# Reshaping a nanobody against a winged helix-turn-helix protein

Our target was an ArnR1-like winged helix-turn-helix protein from a Candidatus Bathyarchaeota archaeon: MGNRTKYDICFGILKAVKEGCSKPTHIMHLTNLNPNALEVYLSLLSRHGLISRKLNSRRGGPDYEITRKGKEAILRMRKVAELLPLSRSKQQTI

We began with this nanobody: QVQLQESGGGLVQAGGSLRLSCAASGSTSNIKAMGWYRQAPGKQREFVAISTSDLSAEAGSVKGRFTISRDNAKNTVYLQMNSLEPEDTAVYYCNVWVSKQDYWGQGTQVTVSA

Co-folded model of the target and the binder:
Amino acid sequence: MGNRTKYDICFGILKAVKEGCSKPTHIMHLTNLNPNALEVYLSLLSRHGLISRKLNSRRGGPDYEITRKGKEAILRMRKVAELLPLSRSKQQTI
Amino acid sequence: QVQLQESGGGLVQAGGSLRLSCAASGSTSNIKAMGWYRQAPGKQREFVAISTSDLSAEAGSVKGRFTISRDNAKNTVYLQMNSLEPEDTAVYYCNVWVSKQDYWGQGTQVTVSA
Repeated sequence: MGNRTKYDICFGILKAVKEGCSKPTHIMHLTNLNPNALEVYLSLLSRHGLISRKLNSRRGGPDYEITRKGKEAILRMRKVAELLPLSRSKQQTI
Repeated sequence: QVQLQESGGGLVQAGGSLRLSCAASGSTSNIKAMGWYRQAPGKQREFVAISTSDLSAEAGSVKGRFTISRDNAKNTVYLQMNSLEPEDTAVYYCNVWVSKQDYWGQGTQVTVSA
């Protein structure tokens, strides 16, 4: 995995949560983040209302769900990528 | 309420290939994620691959050699394992995420000989 911007990482998390991956470990695996980095981004996205944190009493840990604002963010991010397609790998300095 | 049936494991020489399958049955209408984990003797179970309807990822240690794929009509997930190494020897477990709960298969043994 090459270097990703914070924007790319947040977009990946939002897509995973929108797909129904509410469990942090699934989000972590889909986004290739370590646990500490994942917690930072989940907290950021929660503070801005893009995802909501819920307790899963059966498992005893947090689950995450996409919000209306989070779905809107995904749509706007996707439209930007369609209008200005950029290479994902070694083009991060452009 | 979800039953998982793995198949496709076995003995293979290093450099060989195997394809694992896991079929989910029962209350399968809301499966959100399907995946594979593995556990070698004396080690913790570790992540191998995960797939949703639109997204997938493989663990860094197997990326480029293993590919997850999914047939949603059959509620079946596959793991294509190429360029197998002795270090890939493990019991491989199917996992599904449905109704905010994990379900696990019984596991299938993969043994890679030098």

The site centred on the target's helical residues Glu19, His26, His29 and Leu30, the loop from Gly20 to Lys23, and a strand-and-loop region around Asn56 and Arg58. I will number each chain sequentially, without an antibody scheme. All the structures and shifts in binding were computed, not measured. Each step changed the nanobody and was compared with the baseline, the best design up to then.

## Thr52Pro + Leu55Met + Ser99Asn + Asp102Val

In CDR2, Thr52 hydrogen-bonded to the target's Glu19, and Leu55 lay against Lys15, Ala16 and Glu19. In CDR3, Ser99 grazed Arg58 and Asp102 formed a salt bridge with Lys23. Grafting these changes onto the baseline greatly loosened its predicted grip. No reliable pose emerged. Proline and valine could not preserve those polar bonds, but we could not blame any one change.

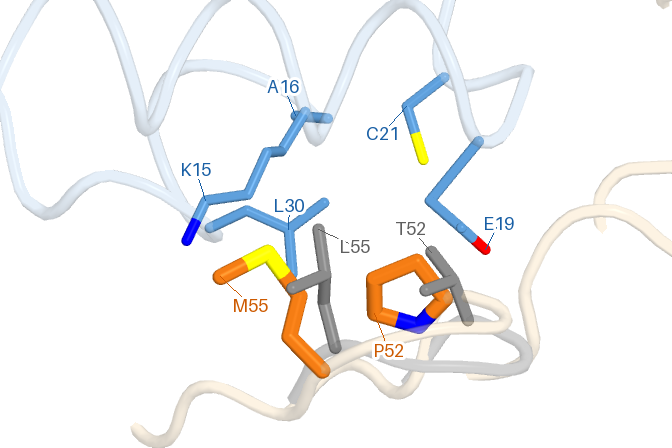
Leu55Met and Thr52Pro laid onto the earlier pose near the target's Lys15, Ala16 and Glu19, with old side chains gray, new ones orange and target residues blue. These views use one predicted model apiece and draw its polar contacts as dashes; the description keeps to bonds found in a majority of the models.

## Asn95Ser

Asn95, in CDR3, only brushed the target's His26. After this change, predicted affinity was about the same. Serine made no consistent contact, suggesting that the asparagine had contributed little. We kept the baseline.

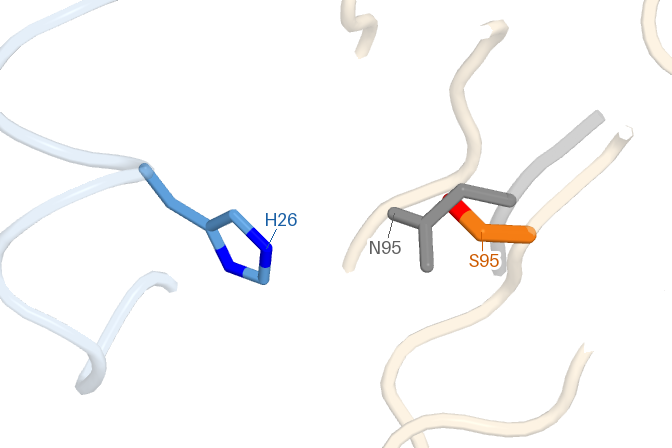
Asn95Ser beside the target's His26.

## Leu55Phe + Asn95Ser + Ser99Gly + Gln101Glu

Leu55 covered the target's helix at Lys15, Ala16 and Glu19, while Gln101 lay against Arg58 and hydrogen-bonded to it. Asn95 and Ser99 made only glancing contacts. This variant was predicted to be far less able to bind, and it had no dependable pose. Asn95Ser alone had been neutral, so suspicion fell on the other changes or their combination.

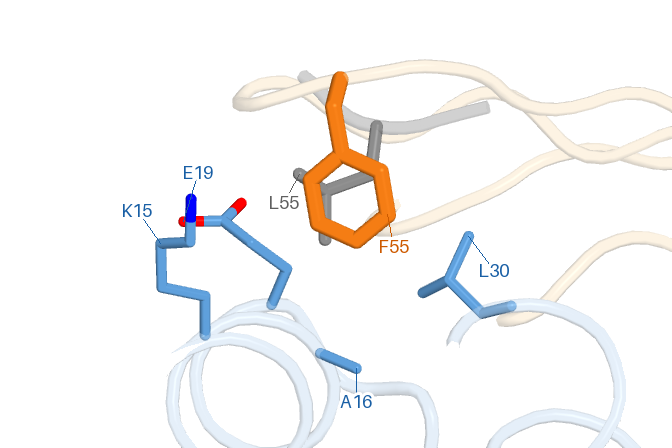
Leu55Phe near the target's Lys15, Ala16, Glu19 and Leu30.

## Asp102Glu

Asp102 paired with the target's Lys23. Lengthening it to glutamate loosened the modelled grip. The salt bridge survived, so the contacts did not explain the loss. Perhaps the longer, more flexible chain cost more to hold in place.

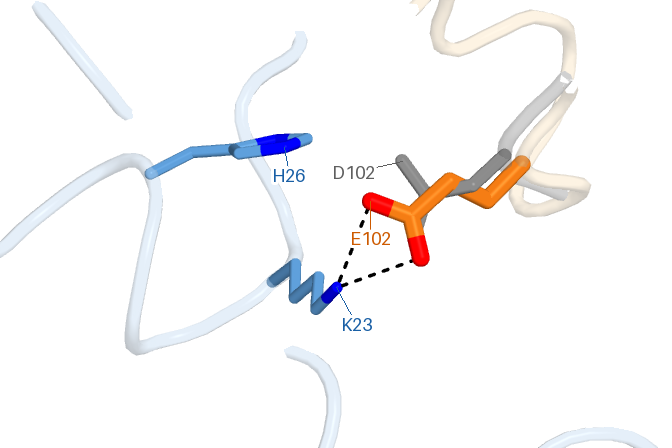
Asp102Glu with the target's Lys23 and His26.

## Ser56Thr

The nanobody's Ser56, in CDR2, skimmed the target's Leu30. With threonine there, expected affinity was essentially unchanged. The added methyl group came no closer to a firm contact, and elsewhere Gln101 stopped packing against Arg58. Serine stayed.

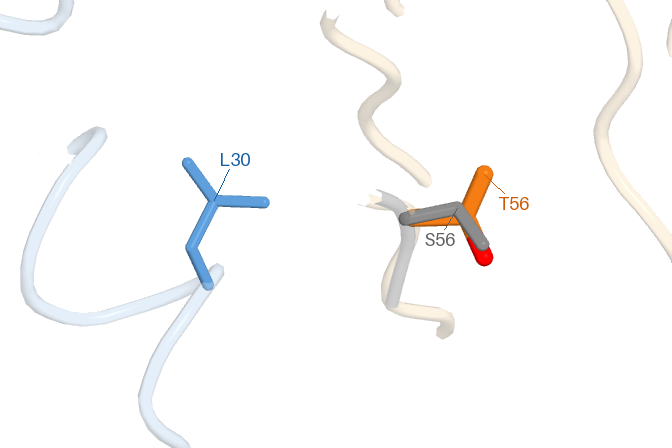
Ser56Thr beside the target's Leu30.

## Thr52Val + Asp54Thr + Asn95Asp + Trp97Gly

Thr52 bonded to the target's Glu19, and Asp54 sat against that same acid, like charge beside like. Asn95 grazed His26, while Trp97 rested on Lys23 and His26. The variant was predicted to be less able to bind, and no convincing pose was found. Losing a hydroxyl and a large ring may have outweighed any relief from charge repulsion.

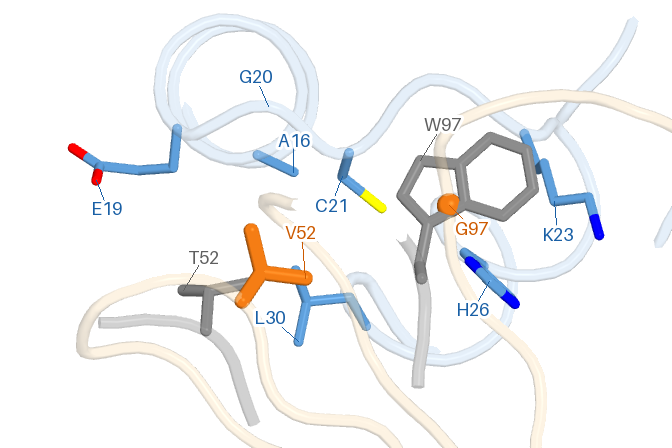
Thr52Val and Trp97Gly near the target's Glu19, Lys23 and His26.

## Ala33Met + Ala57His + Trp97His + Gln101His

Ala33, in CDR1, brushed the target's Cys21, and Ala57 lay on Leu30. Trp97 covered Lys23 and His26, and Gln101 held Arg58. Together, these changes weakened the predicted grip.

Yet contacts spread. Met33 reached His26, His57 added His29 and Asn32, and His97 bonded to Ser22, while His101 still held Arg58. The nanobody's Lys100, however, lost its backbone hydrogen bond to the target's Asn56. The bulkier residues at 33 and 57 may have disturbed the fit, although we could not separate their effects.

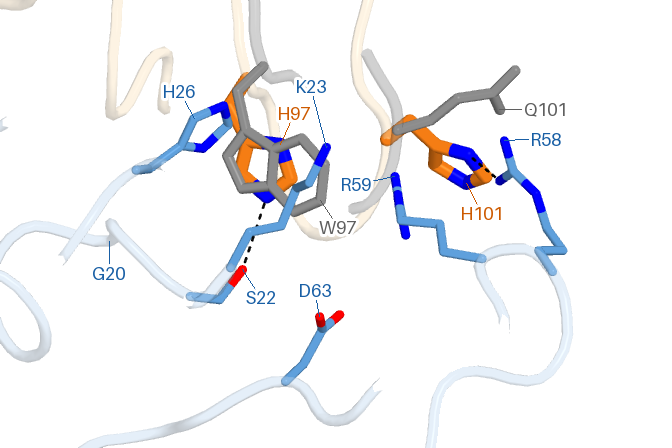
Trp97His and Gln101His near the target's Ser22, Lys23, His26 and Arg58.

## Asp54Arg + Ser56Gly + Trp97Tyr + Ser99Asn

Asp54 still faced the target's acidic Glu19, and Trp97 lay on Lys23 and His26. Ser56 and Ser99 grazed Leu30 and Arg58, respectively. After these changes, predicted affinity was higher, and all four entered the baseline.

Arg54 replaced repulsion with a salt bridge to Glu19. Tyr97 kept the ring packing and added hydrogen bonds to the target's Asn56 and Asp63. Asn99 made a backbone hydrogen bond with Arg58, while Gly56 remained peripheral. Some CDR2 contacts went, including Ser53's bond to Glu19. Better charge matching and new hydrogen bonds plausibly helped, but the credit belonged to the set.

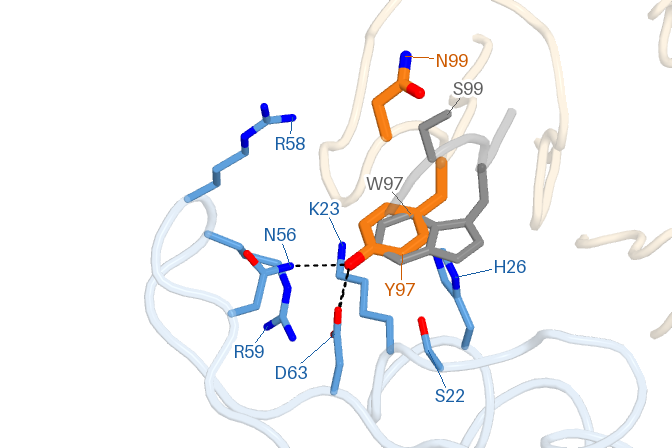
Trp97Tyr and Ser99Asn near the target's Lys23, His26, Asn56, Arg58 and Asp63.

## Ser53Arg

Ser53 now made only passing contact with the target's Glu19. Arginine was predicted to leave the nanobody better able to bind, and we carried it forward. It formed a backbone hydrogen bond with Glu19, but no salt bridge. Thr52 re-engaged Glu19 and Ile50 reached His29, although Tyr97 slipped off His26. The gain may have come from CDR2 settling differently.

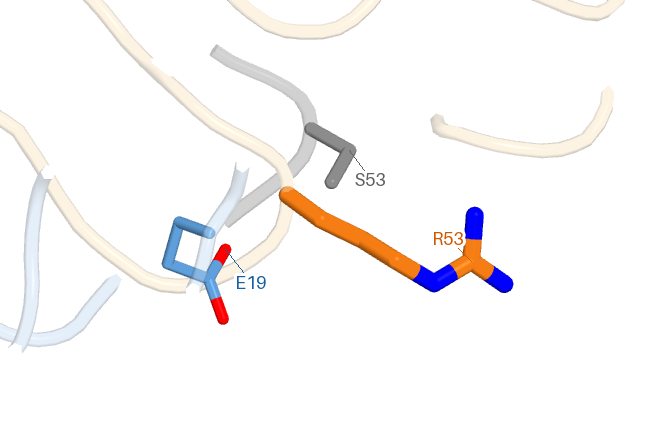
Ser53Arg beside the target's Glu19.

## Ala33Thr

Ala33 lay at the edge of contact with the target's Cys21 and His26. Grafting in threonine improved the modelled grip, and it joined the baseline.

Thr33 packed against Cys21 and hydrogen-bonded to His26, so its methyl and hydroxyl seemed well matched to this small, partly polar space. Tyr97 returned to His26 and Leu55 reached Leu30. The losses included Arg53's bond to Glu19 and a bond from Asn95 to His26.

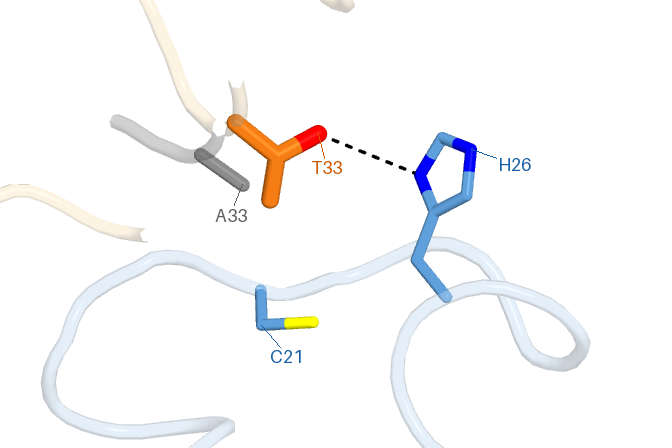
Ala33Thr with the target's Cys21 and His26.

## Ile50Gln

Ile50, in CDR2, nestled against the target's His26, His29 and Leu30. After the change, predicted affinity was far lower. Glutamine still touched His26 and bonded to its backbone, but left His29 and Leu30. Thr52 and Arg54 also lost hydrogen bonds to Glu19. A polar bond was apparently a poor trade for hydrophobic packing that may have positioned the loop.

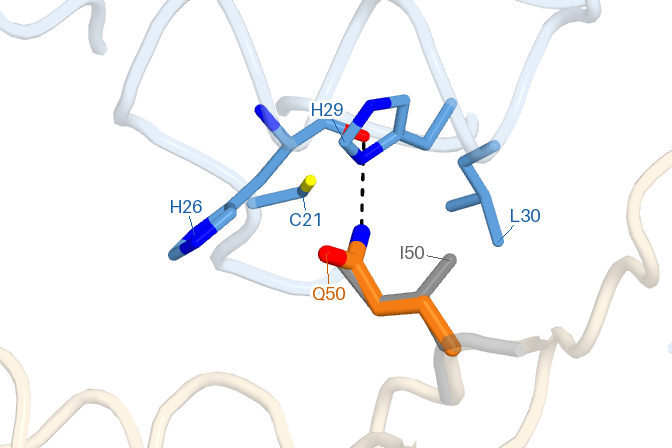
Ile50Gln among the target's Cys21, His26, His29 and Leu30.

## Arg53Asp

Arg53 by now scarcely reached the target's Glu19. The aspartate variant was predicted to bind about as well. It brought like charge near Glu19 but made a backbone hydrogen bond with it, and the nanobody's Gly56 gained one with the target's Gln92. Positive charge therefore seemed unnecessary here, though we retained arginine.

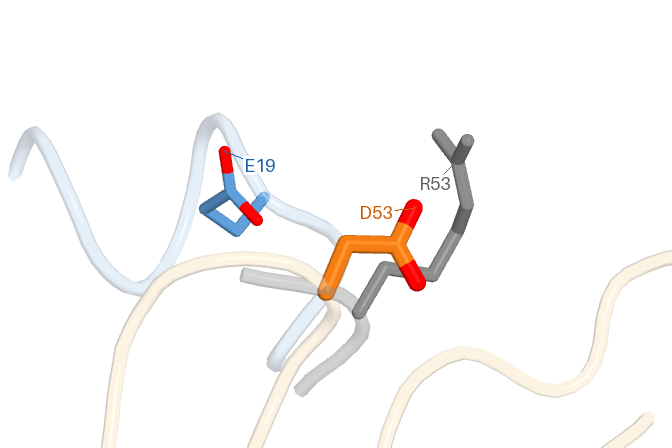
Arg53Asp beside the target's Glu19.

## Tyr97Phe

Tyr97 rested on the target's Lys23 and His26 and hydrogen-bonded to its Asn56, Arg59 and Asp63. Removing the hydroxyl loosened the predicted grip. Phenylalanine kept the packing but lost those bonds, and Thr33 lost its bond to His26. This single change suggested that the hydroxyl mattered beyond the ring itself.

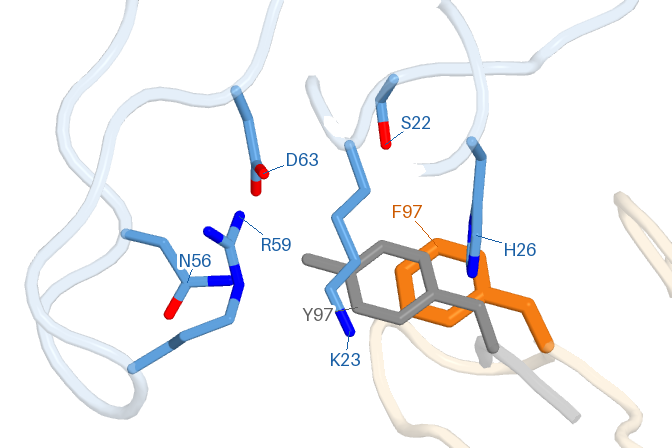
Tyr97Phe among the target's Lys23, His26, Asn56, Arg59 and Asp63.

## Arg54Lys

Arg54 held the target's Glu19 through packing, a salt bridge and a backbone hydrogen bond, while sitting near the positive Lys18. After the swap, computed affinity was about the same. Lysine kept only the packing on Glu19, but escaped Lys18 and made a backbone-to-backbone bond with the target's Ile94. Either these effects balanced or the salt bridge was dispensable. Arginine stayed.

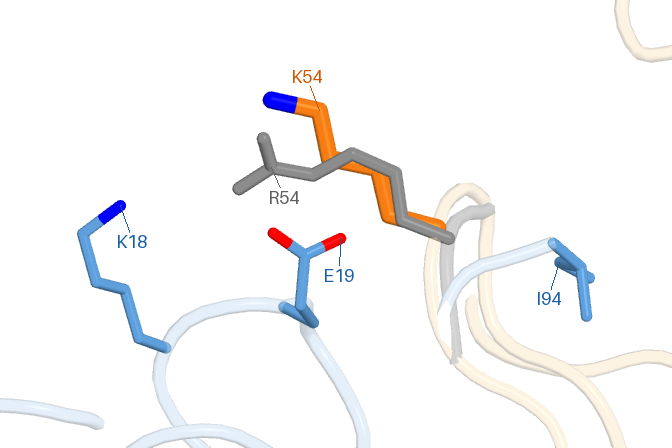
Arg54Lys with the target's Lys18, Glu19 and Ile94.

## Thr52Tyr + Arg53Asp + Arg54Asp + Asp102Arg

Thr52 and Arg54 bonded to the target's Glu19, Arg53 grazed it, and Asp102 paired with Lys23. This variant was predicted to be much less able to bind, with no trustworthy pose. Likely causes were acids and a bulky ring crowding Glu19, and arginine facing Lys23. Only Arg53Asp had been tested alone, and it had been tolerated.

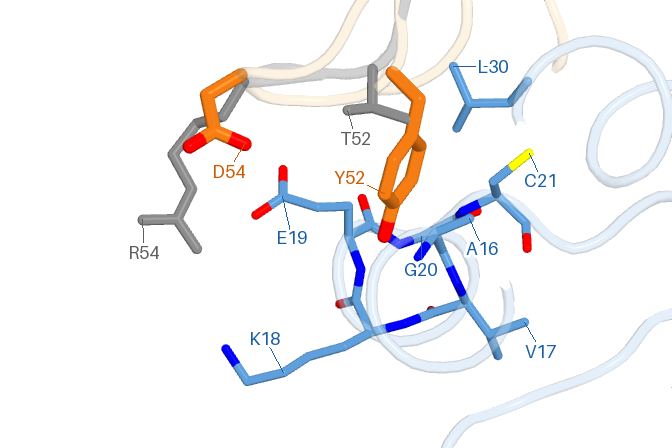
Thr52Tyr and Arg54Asp laid onto the earlier pose near the target's Lys18, Glu19 and Cys21.

## Arg53His

Arg53 again had just a slight contact with the target's Glu19. Histidine left the modelled grip about unchanged, so the baseline stood. It made a backbone hydrogen bond with Glu19, while Tyr97 gained packing on Asp63 and Leu55 left Leu30. With such different side chains performing alike, the earlier gain over serine remained only partly explained.

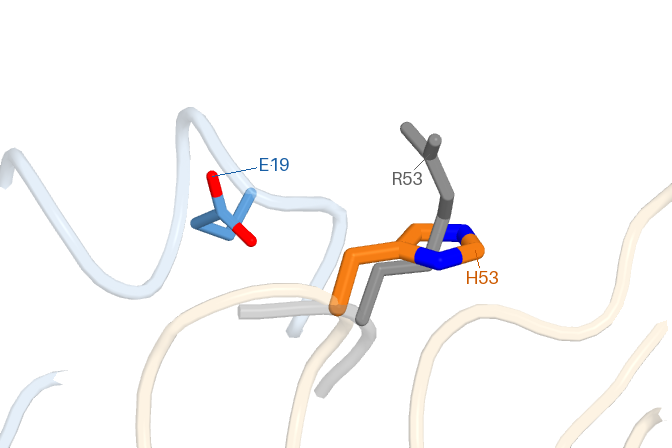
Arg53His beside the target's Glu19.

## What this target wanted

The best design carried Ala33Thr + Ser53Arg + Asp54Arg + Ser56Gly + Trp97Tyr + Ser99Asn. It had a confidently modelled interface and was predicted to bind far better than the starting nanobody.

Here is its sequence: QVQLQESGGGLVQAGGSLRLSCAASGSTSNIKTMGWYRQAPGKQREFVAISTRRLGAEAGSVKGRFTISRDNAKNTVYLQMNSLEPEDTAVYYCNVYVNKQDYWGQGTQVTVSA

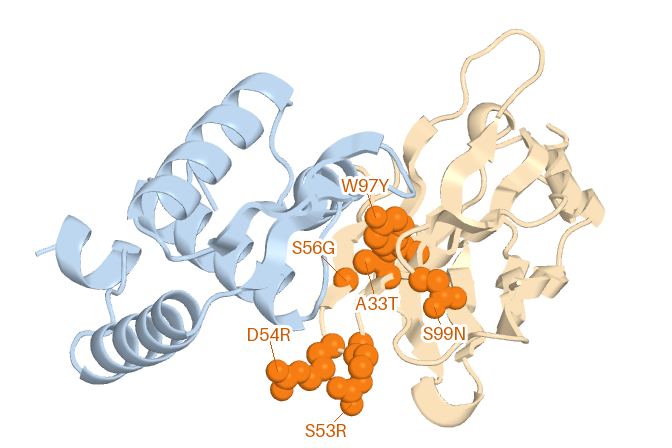
The final complex, with the target pale blue, the nanobody pale orange and side chains that differ from the start as orange spheres.

The predictions favored hydrophobic cover for the target's His26, His29 and Leu30, supplied by the nanobody's Ile50 with Tyr37, Phe47, Leu55 and Ala57 around it. They favored a small hydroxyl-bearing residue at 33, and tyrosine at 97 to pack while bonding to the target's Asn56, Arg59 and Asp63. The target's Glu19 was met by Thr52 and a long basic residue at 54, its Lys23 by the short acid Asp102, and its Arg58 by Asn99 and Gln101. Position 53 accepted varied chemistry.

The predictions argued against putting polar glutamine at 50, stripping the hydroxyl from 97 or lengthening the acid at 102. Less certainly, because those changes came in groups, they also disfavored replacing Thr52 or setting like charges opposite the target's Glu19 and Lys23 at positions 54 and 102.